A phenylalanine on one of the target's helices offers a binder a broad, nonpolar ring to lean against, close to a strand whose backbone is available for hydrogen bonding. The target is a MobA/MobL family protein from Alphaproteobacteria, and the binder is a 72-residue minibinder. Nothing here has been measured: every structure and every effect is a prediction.

Target sequence: MYERTGAVHDYTRKSDIQHSEIMAPEGAPDWSLDRPALWNAVEASERRKNAQLAREVQLALPRELDADRQIALLRGFVRDEFVSRGMAADFPLHDHTGDGQAQPNAHVMLTMRSIDKTGFGLKVRDWRR

Starting binder: MARRDRRRRRYRVRSVRIPAETRRDMRRAAMRYVRKMFLEDLGLSPEAAEERLKRVRFRVRIRVRDYEREER

This is the structural model for those sequences.
């Protein structure tokens, strides 16, 4: 493998998902809550080469909060800031405990377009800035 | 695994500059939930909660990146 010793350097197995959720606006189609279906639909909805497909917002959560409160903070933030604007959000919460120290980080993946019962709509304007 | 096939990647990730006001509003929104927890769960006085929030605010970071389809 190109990464020097390659085969033994497996970064993909160190992440532990503590919470994983897709949140979508009220009335969004059932497929929007299925991770493969949602992101395949995003890919299909964008015709341009070089199209913007998704936006990621990374939030490093305060380790002073326990896991339940970190999840509550994350869910509330995602709902109020993004889903309320019509986006669907796919957000895994990872806890990297390499030295036994919690490193809570959320990577909130957002659709560029609003979604309702008929599918994807227009691109959300506040993102386009 | 040739370097020449880079143009076949499905998407490219790039950092997005959002307006400073938008970034501040996102951070403020996130910190609002932390303040509520300090006041309600920990029972801190408003003054103590604000002092504690100064330290927490340093560690609540917002980074924004776009995922773009790569041509071909």
């Amino acid at each position: 493998m190109y990464e020097r010793t390659g085969a033994v350097h497996d970064y993909t197995r160190k992440s532990d998902i503590q919470h994983s959720e897709i949140m979508a606006p009220e009335g969004a189609p059932d497929w929007s809550l299925d991770r493969p279906a949602l992101w395949n639909a995003v890919e299909a909805s964008e015709r341009r080469k070089n199209a913007q497909l998704a936006r990621e917002v990374q939030l490093a959560l305060p380790r002073e909060l326990d896991a339940d409160r970190q999840i509550a903070l994350l869910r509330g933030f995602v709902r109020d800031e993004f889903v309320s604007r019509g986006m669907a959000a796919d957000f895994p919460l990872h806890d990297h405990t390499g030295d036994g120290q919690a490193q809570p980080n959320a990577h909130v993946m957002l659709t560029m377009r609003s979604i309702d019962k008929t599918g994807f709509g227009l691109k959300v304007r506040d993102w386009r800035r | 695994m040739a370097r020449r096939d880079r143009r076949r990647r499905r998407y490219r990730v790039r950092s997005v500059r959002i307006p400073a006001e938008t970034r501040r509003d996102m951070r403020r929104a996130a910190m609002r939930y932390v303040r509520k927890m300090f006041l309600e769960d920990l029972g801190l006085s408003p003054e103590a909660a604000e002092e504690r929030l100064k330290r927490v605010r340093f560690r609540v970071r917002i980074r924004v990146r776009d995922y773009e389809r790569e041509e071909r």

That phenylalanine is target Phe77, initially covered by Met26, Ala29 and Ala30 of the binder's first helix. Farther along this helix, binder Asp41 forms a salt bridge with target Arg69, while the binder's second strand pairs with the target strand between Leu53 and Gln58. Each round mutates the incumbent, the best binder so far, and only a predicted improvement replaces it.

When p.Met1Gln is introduced in round 1, predicted binding is essentially unchanged. Neither side chain at this loop position holds a steady contact with the target, so the added polarity has no evident partner. The starting design remains the incumbent.

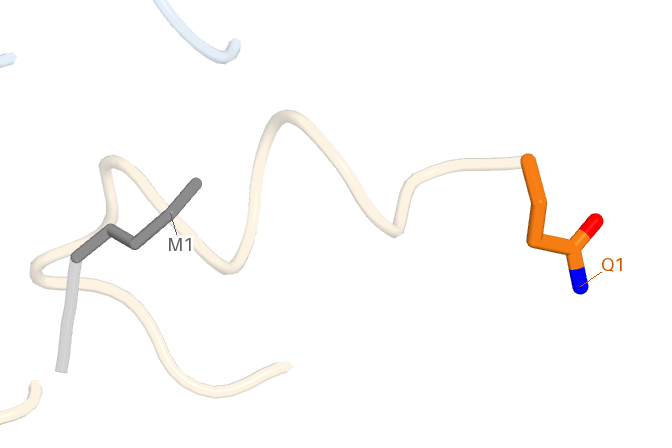
The p.Met1Gln site, with no target residue near enough to draw; close-ups show old side chains in gray, new ones in orange and target residues in blue. These views use one predicted model apiece and draw its polar contacts as dashes; a bond that most other predictions lack is treated as absent in the text.

Relative to the incumbent, p.Ala30Met is predicted to bind about the same in round 2. Alanine on the first helix touches only target Phe77, whereas methionine also reaches target Leu59, Leu61 and Leu73. This greasy patch appears to accommodate a flexible hydrophobic chain without rewarding it, and alanine stays.

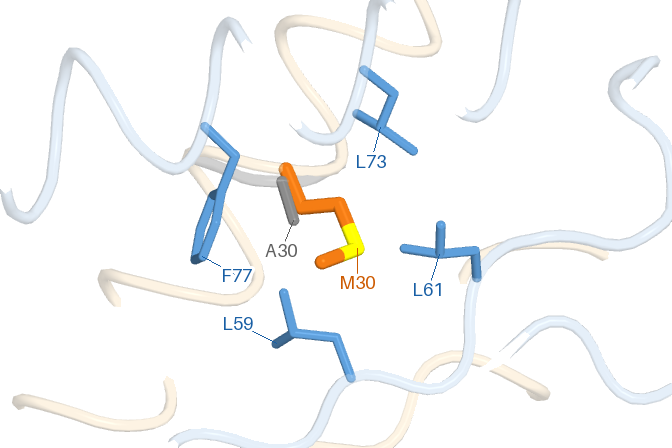
Mutation p.Ala30Met with target Leu59, Leu61, Leu73 and Phe77.

Per the model, round 3's p.Arg14Tyr + p.Tyr67Phe + p.Glu71Ala probably does not alter affinity. Tyr14, on the first strand, gains a hydrogen bond to target Gln52. Phe67 keeps the tyrosine's backbone pairing and its contacts with target Ala54, Glu56 and Met109, suggesting that these need no hydroxyl. Position 71 only grazes target Lys49 either way. The set is not kept.

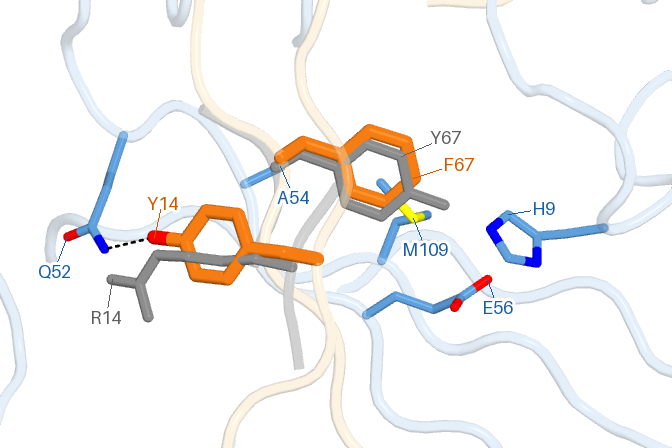
Mutations p.Tyr67Phe and p.Arg14Tyr with target His9, Gln52, Ala54, Glu56 and Met109.

With p.Met1Phe in round 4, predicted binding improves, and this variant becomes the incumbent. Like methionine, the phenylalanine has no lasting hold on the target, so the contacts do not explain the gain.

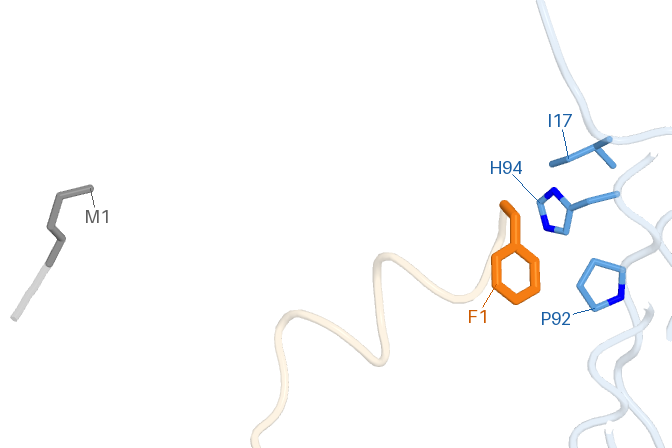
Mutation p.Met1Phe with target Ile17, Pro92 and His94.

In round 5, p.Arg3Ala + p.Val34Thr + p.Arg61Lys is predicted to bind worse than the incumbent and is dropped. Position 3 stays free of the target. On the first helix, valine rests against target Leu73, which the more polar threonine merely brushes. On the second strand, Lys61 loses the arginine's backbone hydrogen bond to target Ala60. Either loss could be responsible.

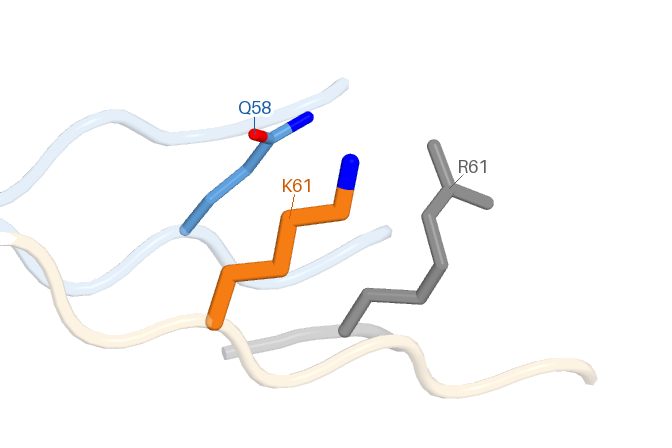
Mutation p.Arg61Lys with target Gln58.

Per the model, p.Arg61Tyr probably lowers affinity in round 6, so arginine stays. The backbone bond to target Ala60 again disappears, and binder Ala29 leaves target Phe77 and Glu81. A side-chain swap can evidently disturb backbone pairing, perhaps by changing how the whole strand sits.

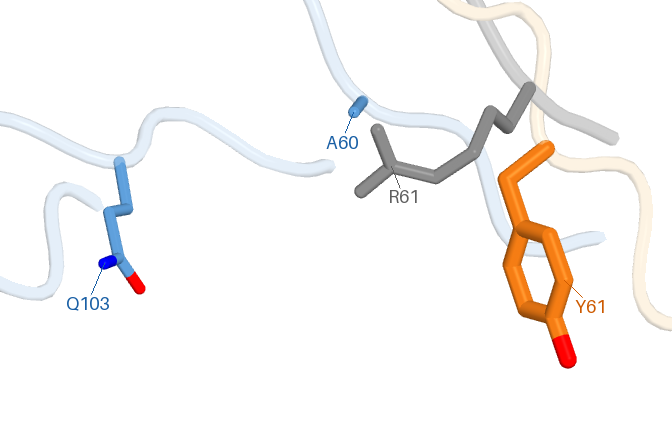
Mutation p.Arg61Tyr with target Ala60 and Gln103.

When round 7 introduces p.Ala29Arg, predicted binding stays about level. The helix position exchanges close contact with target Phe77 and Glu81 for a salt bridge to Glu81, while binder Tyr33 loses its hydrogen bond to the backbone of target Gly76. Gains and losses may cancel, and the incumbent stands.

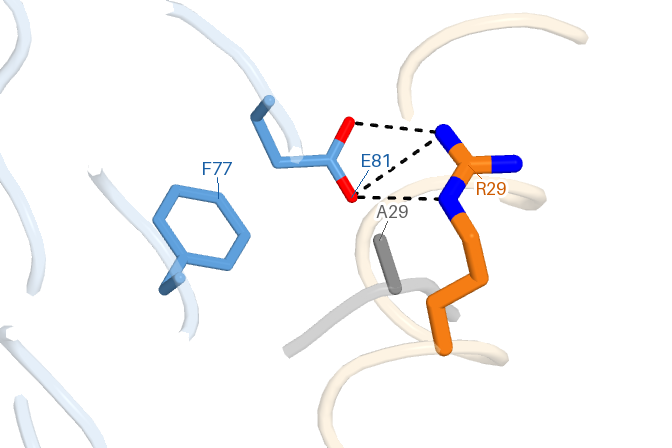
Mutation p.Ala29Arg with target Phe77 and Glu81.

Relative to the incumbent, p.Ala30Asp is expected to bind worse in round 8 and is discarded. Aspartate still touches target Phe77, but brings a charge into the patch that tolerated alanine and methionine. The likely cost is stripping water from a carboxylate without supplying a polar partner.

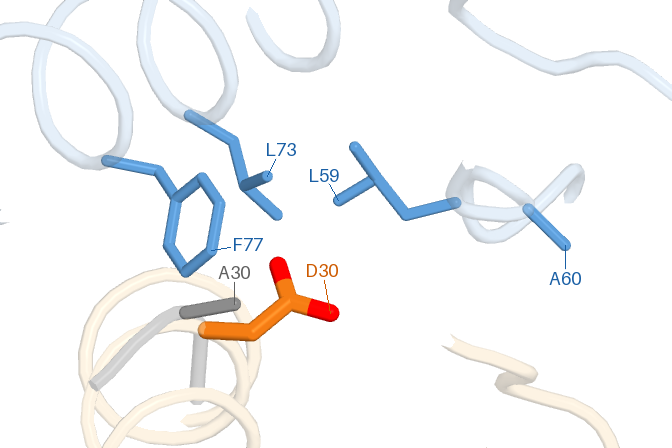
Mutation p.Ala30Asp with target Leu59, Ala60, Leu73 and Phe77.

For round 9, the model predicts that p.Arg3Leu + p.Arg32Gln + p.Arg63Lys lowers affinity. Leu3 finds target Trp39, Gln32 gives up the arginine's faint contact with target Glu81, and Lys63 preserves backbone pairing with target Gln58 while settling against it. These contacts offer no clear reason for the decline, and the set is dropped.

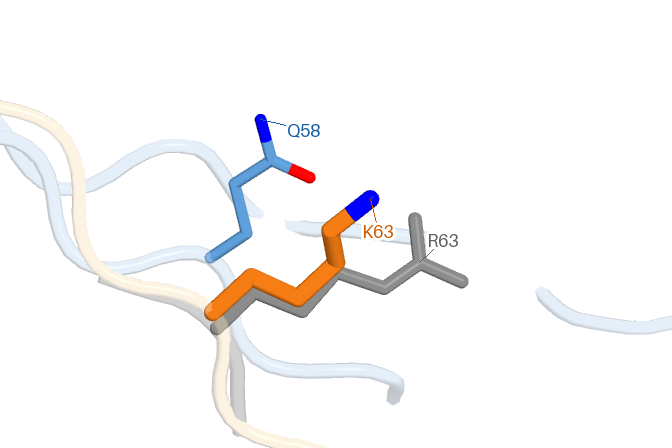
Mutation p.Arg63Lys with target Gln58.

When p.Phe1Met + p.Arg59Leu + p.Arg61Glu enters in round 10, predicted binding improves, giving a new incumbent with a shifted pose. The restored Met1 has no steady contact. Binder Arg59 had bridged to target Glu64 but sat near the like charge of target Arg63; leucine instead pairs its backbone with target Ala60. Position 61 moves its own pairing from Ala60 to target Gln58, so the strand slides by two residues.

In this register, binder Phe58 reaches target Phe77, binder Ile62 meets target Val57, and binder Val13 meets target Glu56. The new hydrophobic fit plausibly helps, though no single mutation can be credited.

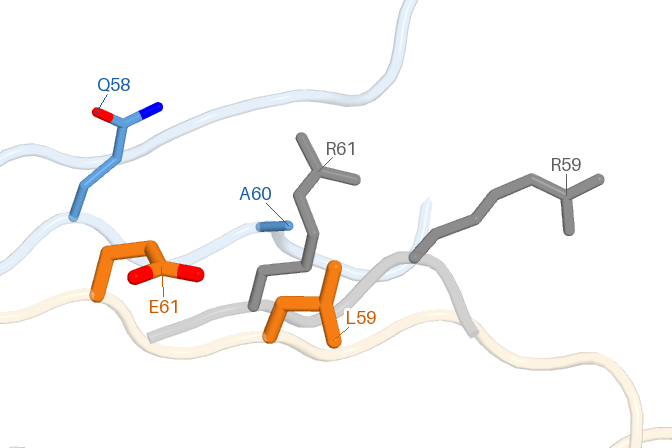
Mutations p.Arg59Leu and p.Arg61Glu with target Gln58 and Ala60.

Against this incumbent, round 11's p.Arg52Tyr + p.Glu61Ile + p.Arg63Met is predicted to bind far worse and is rejected. Tyr52, on the second helix, loses a light touch on target Glu64. Ile61 no longer pairs with target Gln58, and position 63 takes over that partner in place of target Glu56. The strand appears to slip back, and binder Phe58 leaves target Phe77 as binder Asp41 loses its bridge to target Arg69.

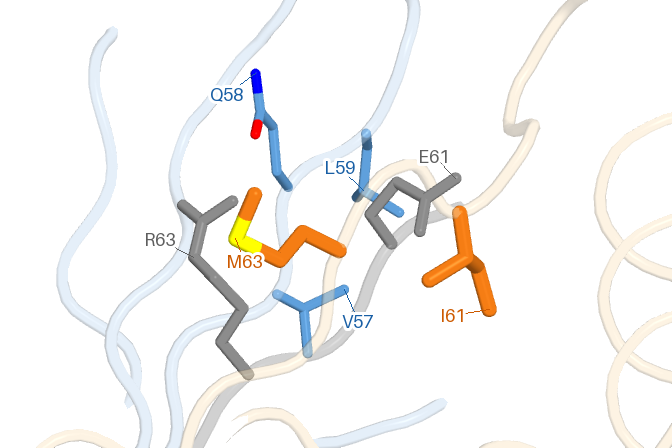
Mutations p.Arg63Met and p.Glu61Ile with target Val57, Gln58 and Leu59.

Per the model, p.Arg3Tyr probably leaves affinity unchanged in round 12. Neither residue at this loop position engages the target steadily, which fits the neutral result. Arginine is retained.

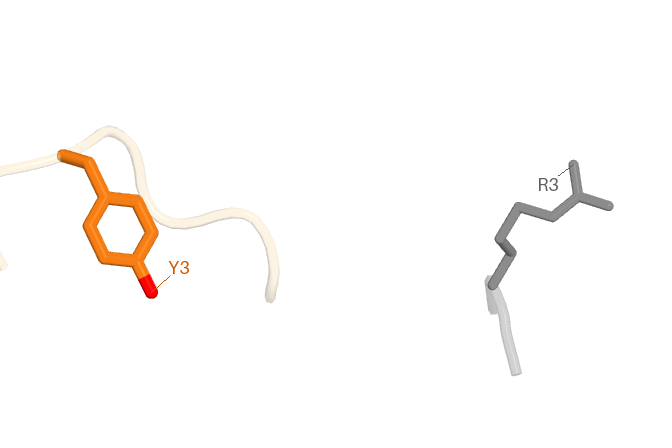
The p.Arg3Tyr site, with no target residue near enough to draw.

Introducing p.Glu71Asp in round 13 weakens predicted binding, so glutamate stays. In this terminal loop, glutamate has no steady partner and the shorter aspartate just skims target Lys49. The contacts leave the loss unexplained.

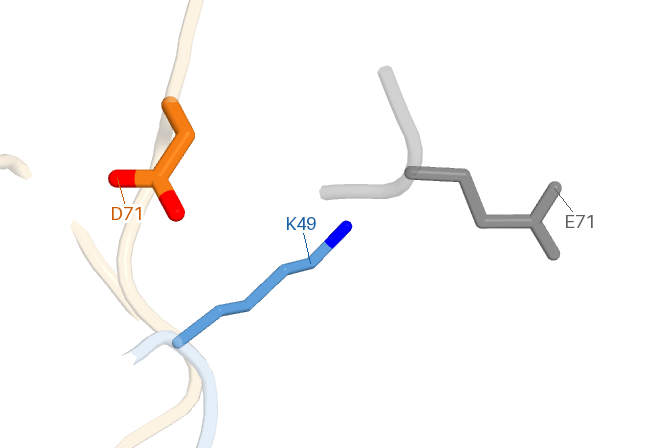
Mutation p.Glu71Asp with target Lys49.

Relative to the incumbent, p.Phe58Trp + p.Ile62Leu + p.Tyr67Leu is expected to bind far worse in round 14 and is discarded. In the loop before the second strand, Trp58 lies against target Leu61 and Pro62, abandoning target Leu73 and Phe77. Leu62 loses the isoleucine's grip on target Val57 and Trp127, and position 67 moves its pairing from target Ala51 to Leu53 and Ala54. The pose shifts, and binder Leu59 and Glu61 come unpaired. All the replacements are hydrophobic, so shape seems to matter here.

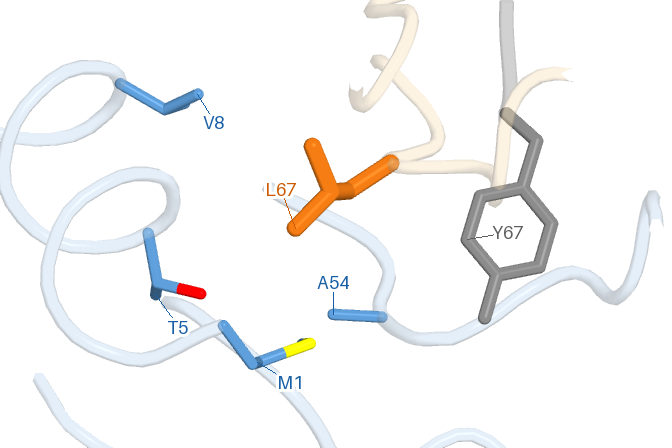
Mutation p.Tyr67Leu with target Met1, Thr5, Val8 and Ala54.

Per the model, round 15's p.Tyr33Gln + p.Leu59Ser + p.Ile62Val probably lowers affinity, and it is not kept. On the first helix, Gln33 retains the tyrosine's hydrogen bond to target Asp80 but trades one with target Arg79 for the backbone of target Gly76. Ser59 loses pairing with target Ala60, and the smaller Val62 lets go of target Trp127 as the pose shifts. The strand mutations look the likelier cause.

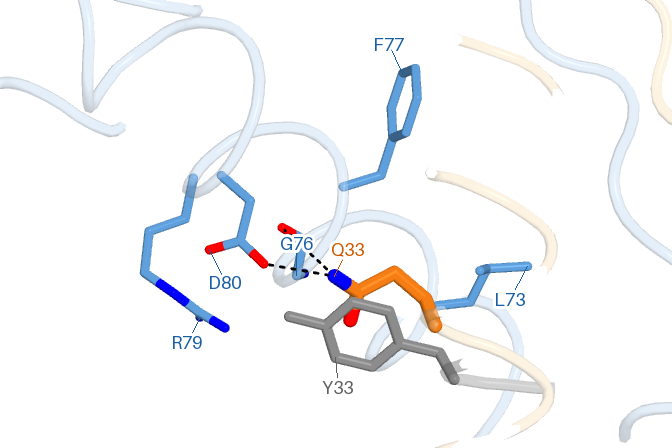
Mutation p.Tyr33Gln with target Leu73, Gly76, Phe77, Arg79 and Asp80.

When p.Arg7Leu + p.Tyr33Gln + p.Asp66Glu is introduced in round 16, predicted binding improves, and the variant takes over as incumbent. Position 7 has no steady contact before or after, and Glu66 lies against target Gln52 as aspartate did. Gln33 now only brushes target Leu73, giving up the tyrosine's hydrogen bonds to target Arg79 and Asp80, which therefore seem dispensable. Binder Phe58 adds contact with target Leu61, a possible benefit that cannot be assigned to one mutation.

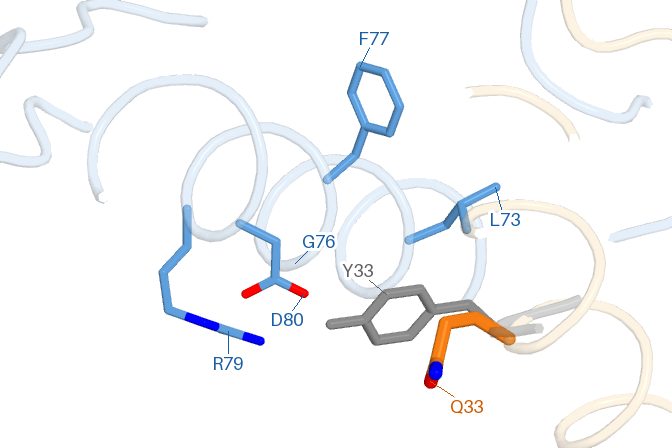
Mutation p.Tyr33Gln with target Leu73, Gly76, Phe77, Arg79 and Asp80.

In round 17, p.Val16Ile + p.Pro19Ser + p.Arg65Tyr is predicted to bind far worse than the incumbent and is rejected. The mutated loop positions, 16 and 19, withdraw from target Trp127. Binder Arg65 had paired with target Leu53 and Ala54, touched target Met109 and formed a salt bridge with target Glu56. Tyrosine cannot supply that charge and instead pairs its backbone with Glu56, suggesting another slip of the strand as the pose shifts.

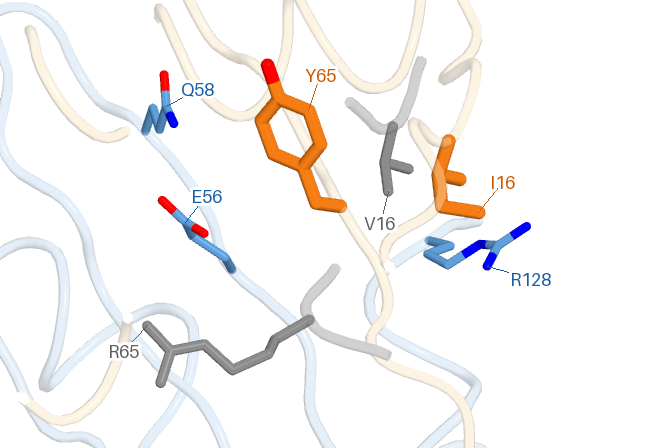
Mutations p.Arg65Tyr and p.Val16Ile with target Glu56, Gln58 and Arg128.

The model predicts that p.Met1Tyr + p.Arg9Trp + p.Arg52Glu sharply lowers affinity in round 18, so the incumbent stands. At previously unengaged loop positions, Tyr1 finds target Arg13 and Trp9 hydrogen-bonds to target Glu43. However, Glu52 loses the arginine's contact with target Glu64, possibly through charge repulsion, and the shifted pose breaks the bridge from binder Asp41 to target Arg69. The new contacts apparently do not compensate.

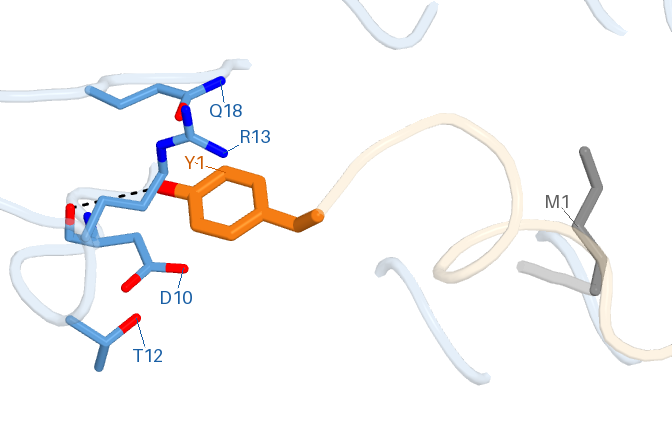
Mutation p.Met1Tyr with target Asp10, Thr12, Arg13 and Gln18.

When p.Leu59Ile is introduced in round 19, predicted binding is greatly weakened, and leucine stays. Both isomers touch target Ala60 and pair with its backbone. Nearby, though, binder Phe38 and Arg52 lose target Glu64, and binder Arg57 loses target Gln103. Branching closer to the backbone may unsettle this region, although the local contacts hardly account for so large an effect.

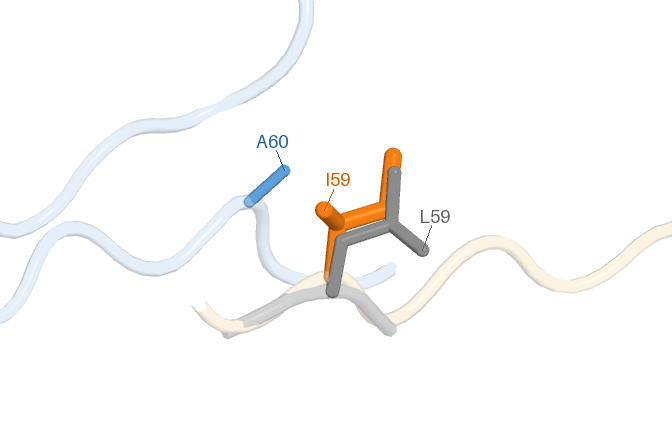
Mutation p.Leu59Ile with target Ala60.

The best design overall is the round 16 incumbent, which carries p.Arg7Leu + p.Tyr33Gln + p.Arg59Leu + p.Arg61Glu + p.Asp66Glu. It is predicted to bind far better than the start, with a confidently modelled interface.

Final binder: MARRDRLRRRYRVRSVRIPAETRRDMRRAAMRQVRKMFLEDLGLSPEAAEERLKRVRFLVEIRVREYEREER

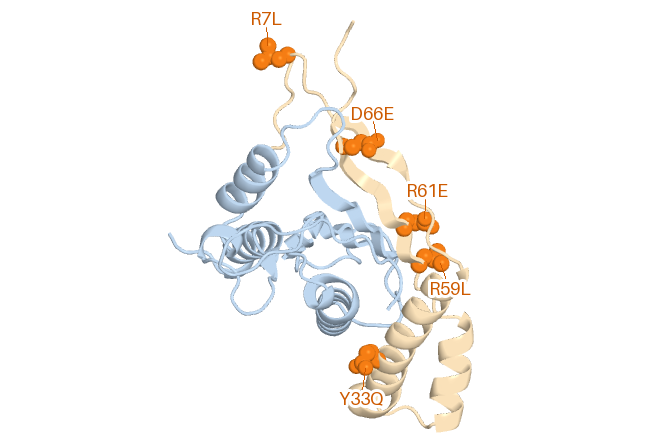
The final complex, with the target in pale blue, the binder in pale orange and side chains that differ from the start as orange spheres.

For this target, the predictions favor a strand held in one register: binder Leu59, Glu61, Arg63 and Arg65 pair their backbones with target Ala60, Gln58, Glu56 and Ala54, respectively. They also favor well-fitted hydrophobic side chains, with binder Phe58 against target Leu73 and Phe77, Ile62 against target Val57, Phe82 and Trp127, and Met26, Val34, Met37 and Phe38 lining the first helix. The favored design keeps binder Asp41 opposite target Arg69 and binder Arg65 opposite target Glu56, although these salt bridges are never tested alone.

The predictions argue against an acid at binder position 30, isoleucine at 59, aspartate at 71, and combinations that move the strand out of this register. Extra contacts alone do not reliably improve predicted binding, and even a swap between similar hydrophobic residues can be costly where the strand begins.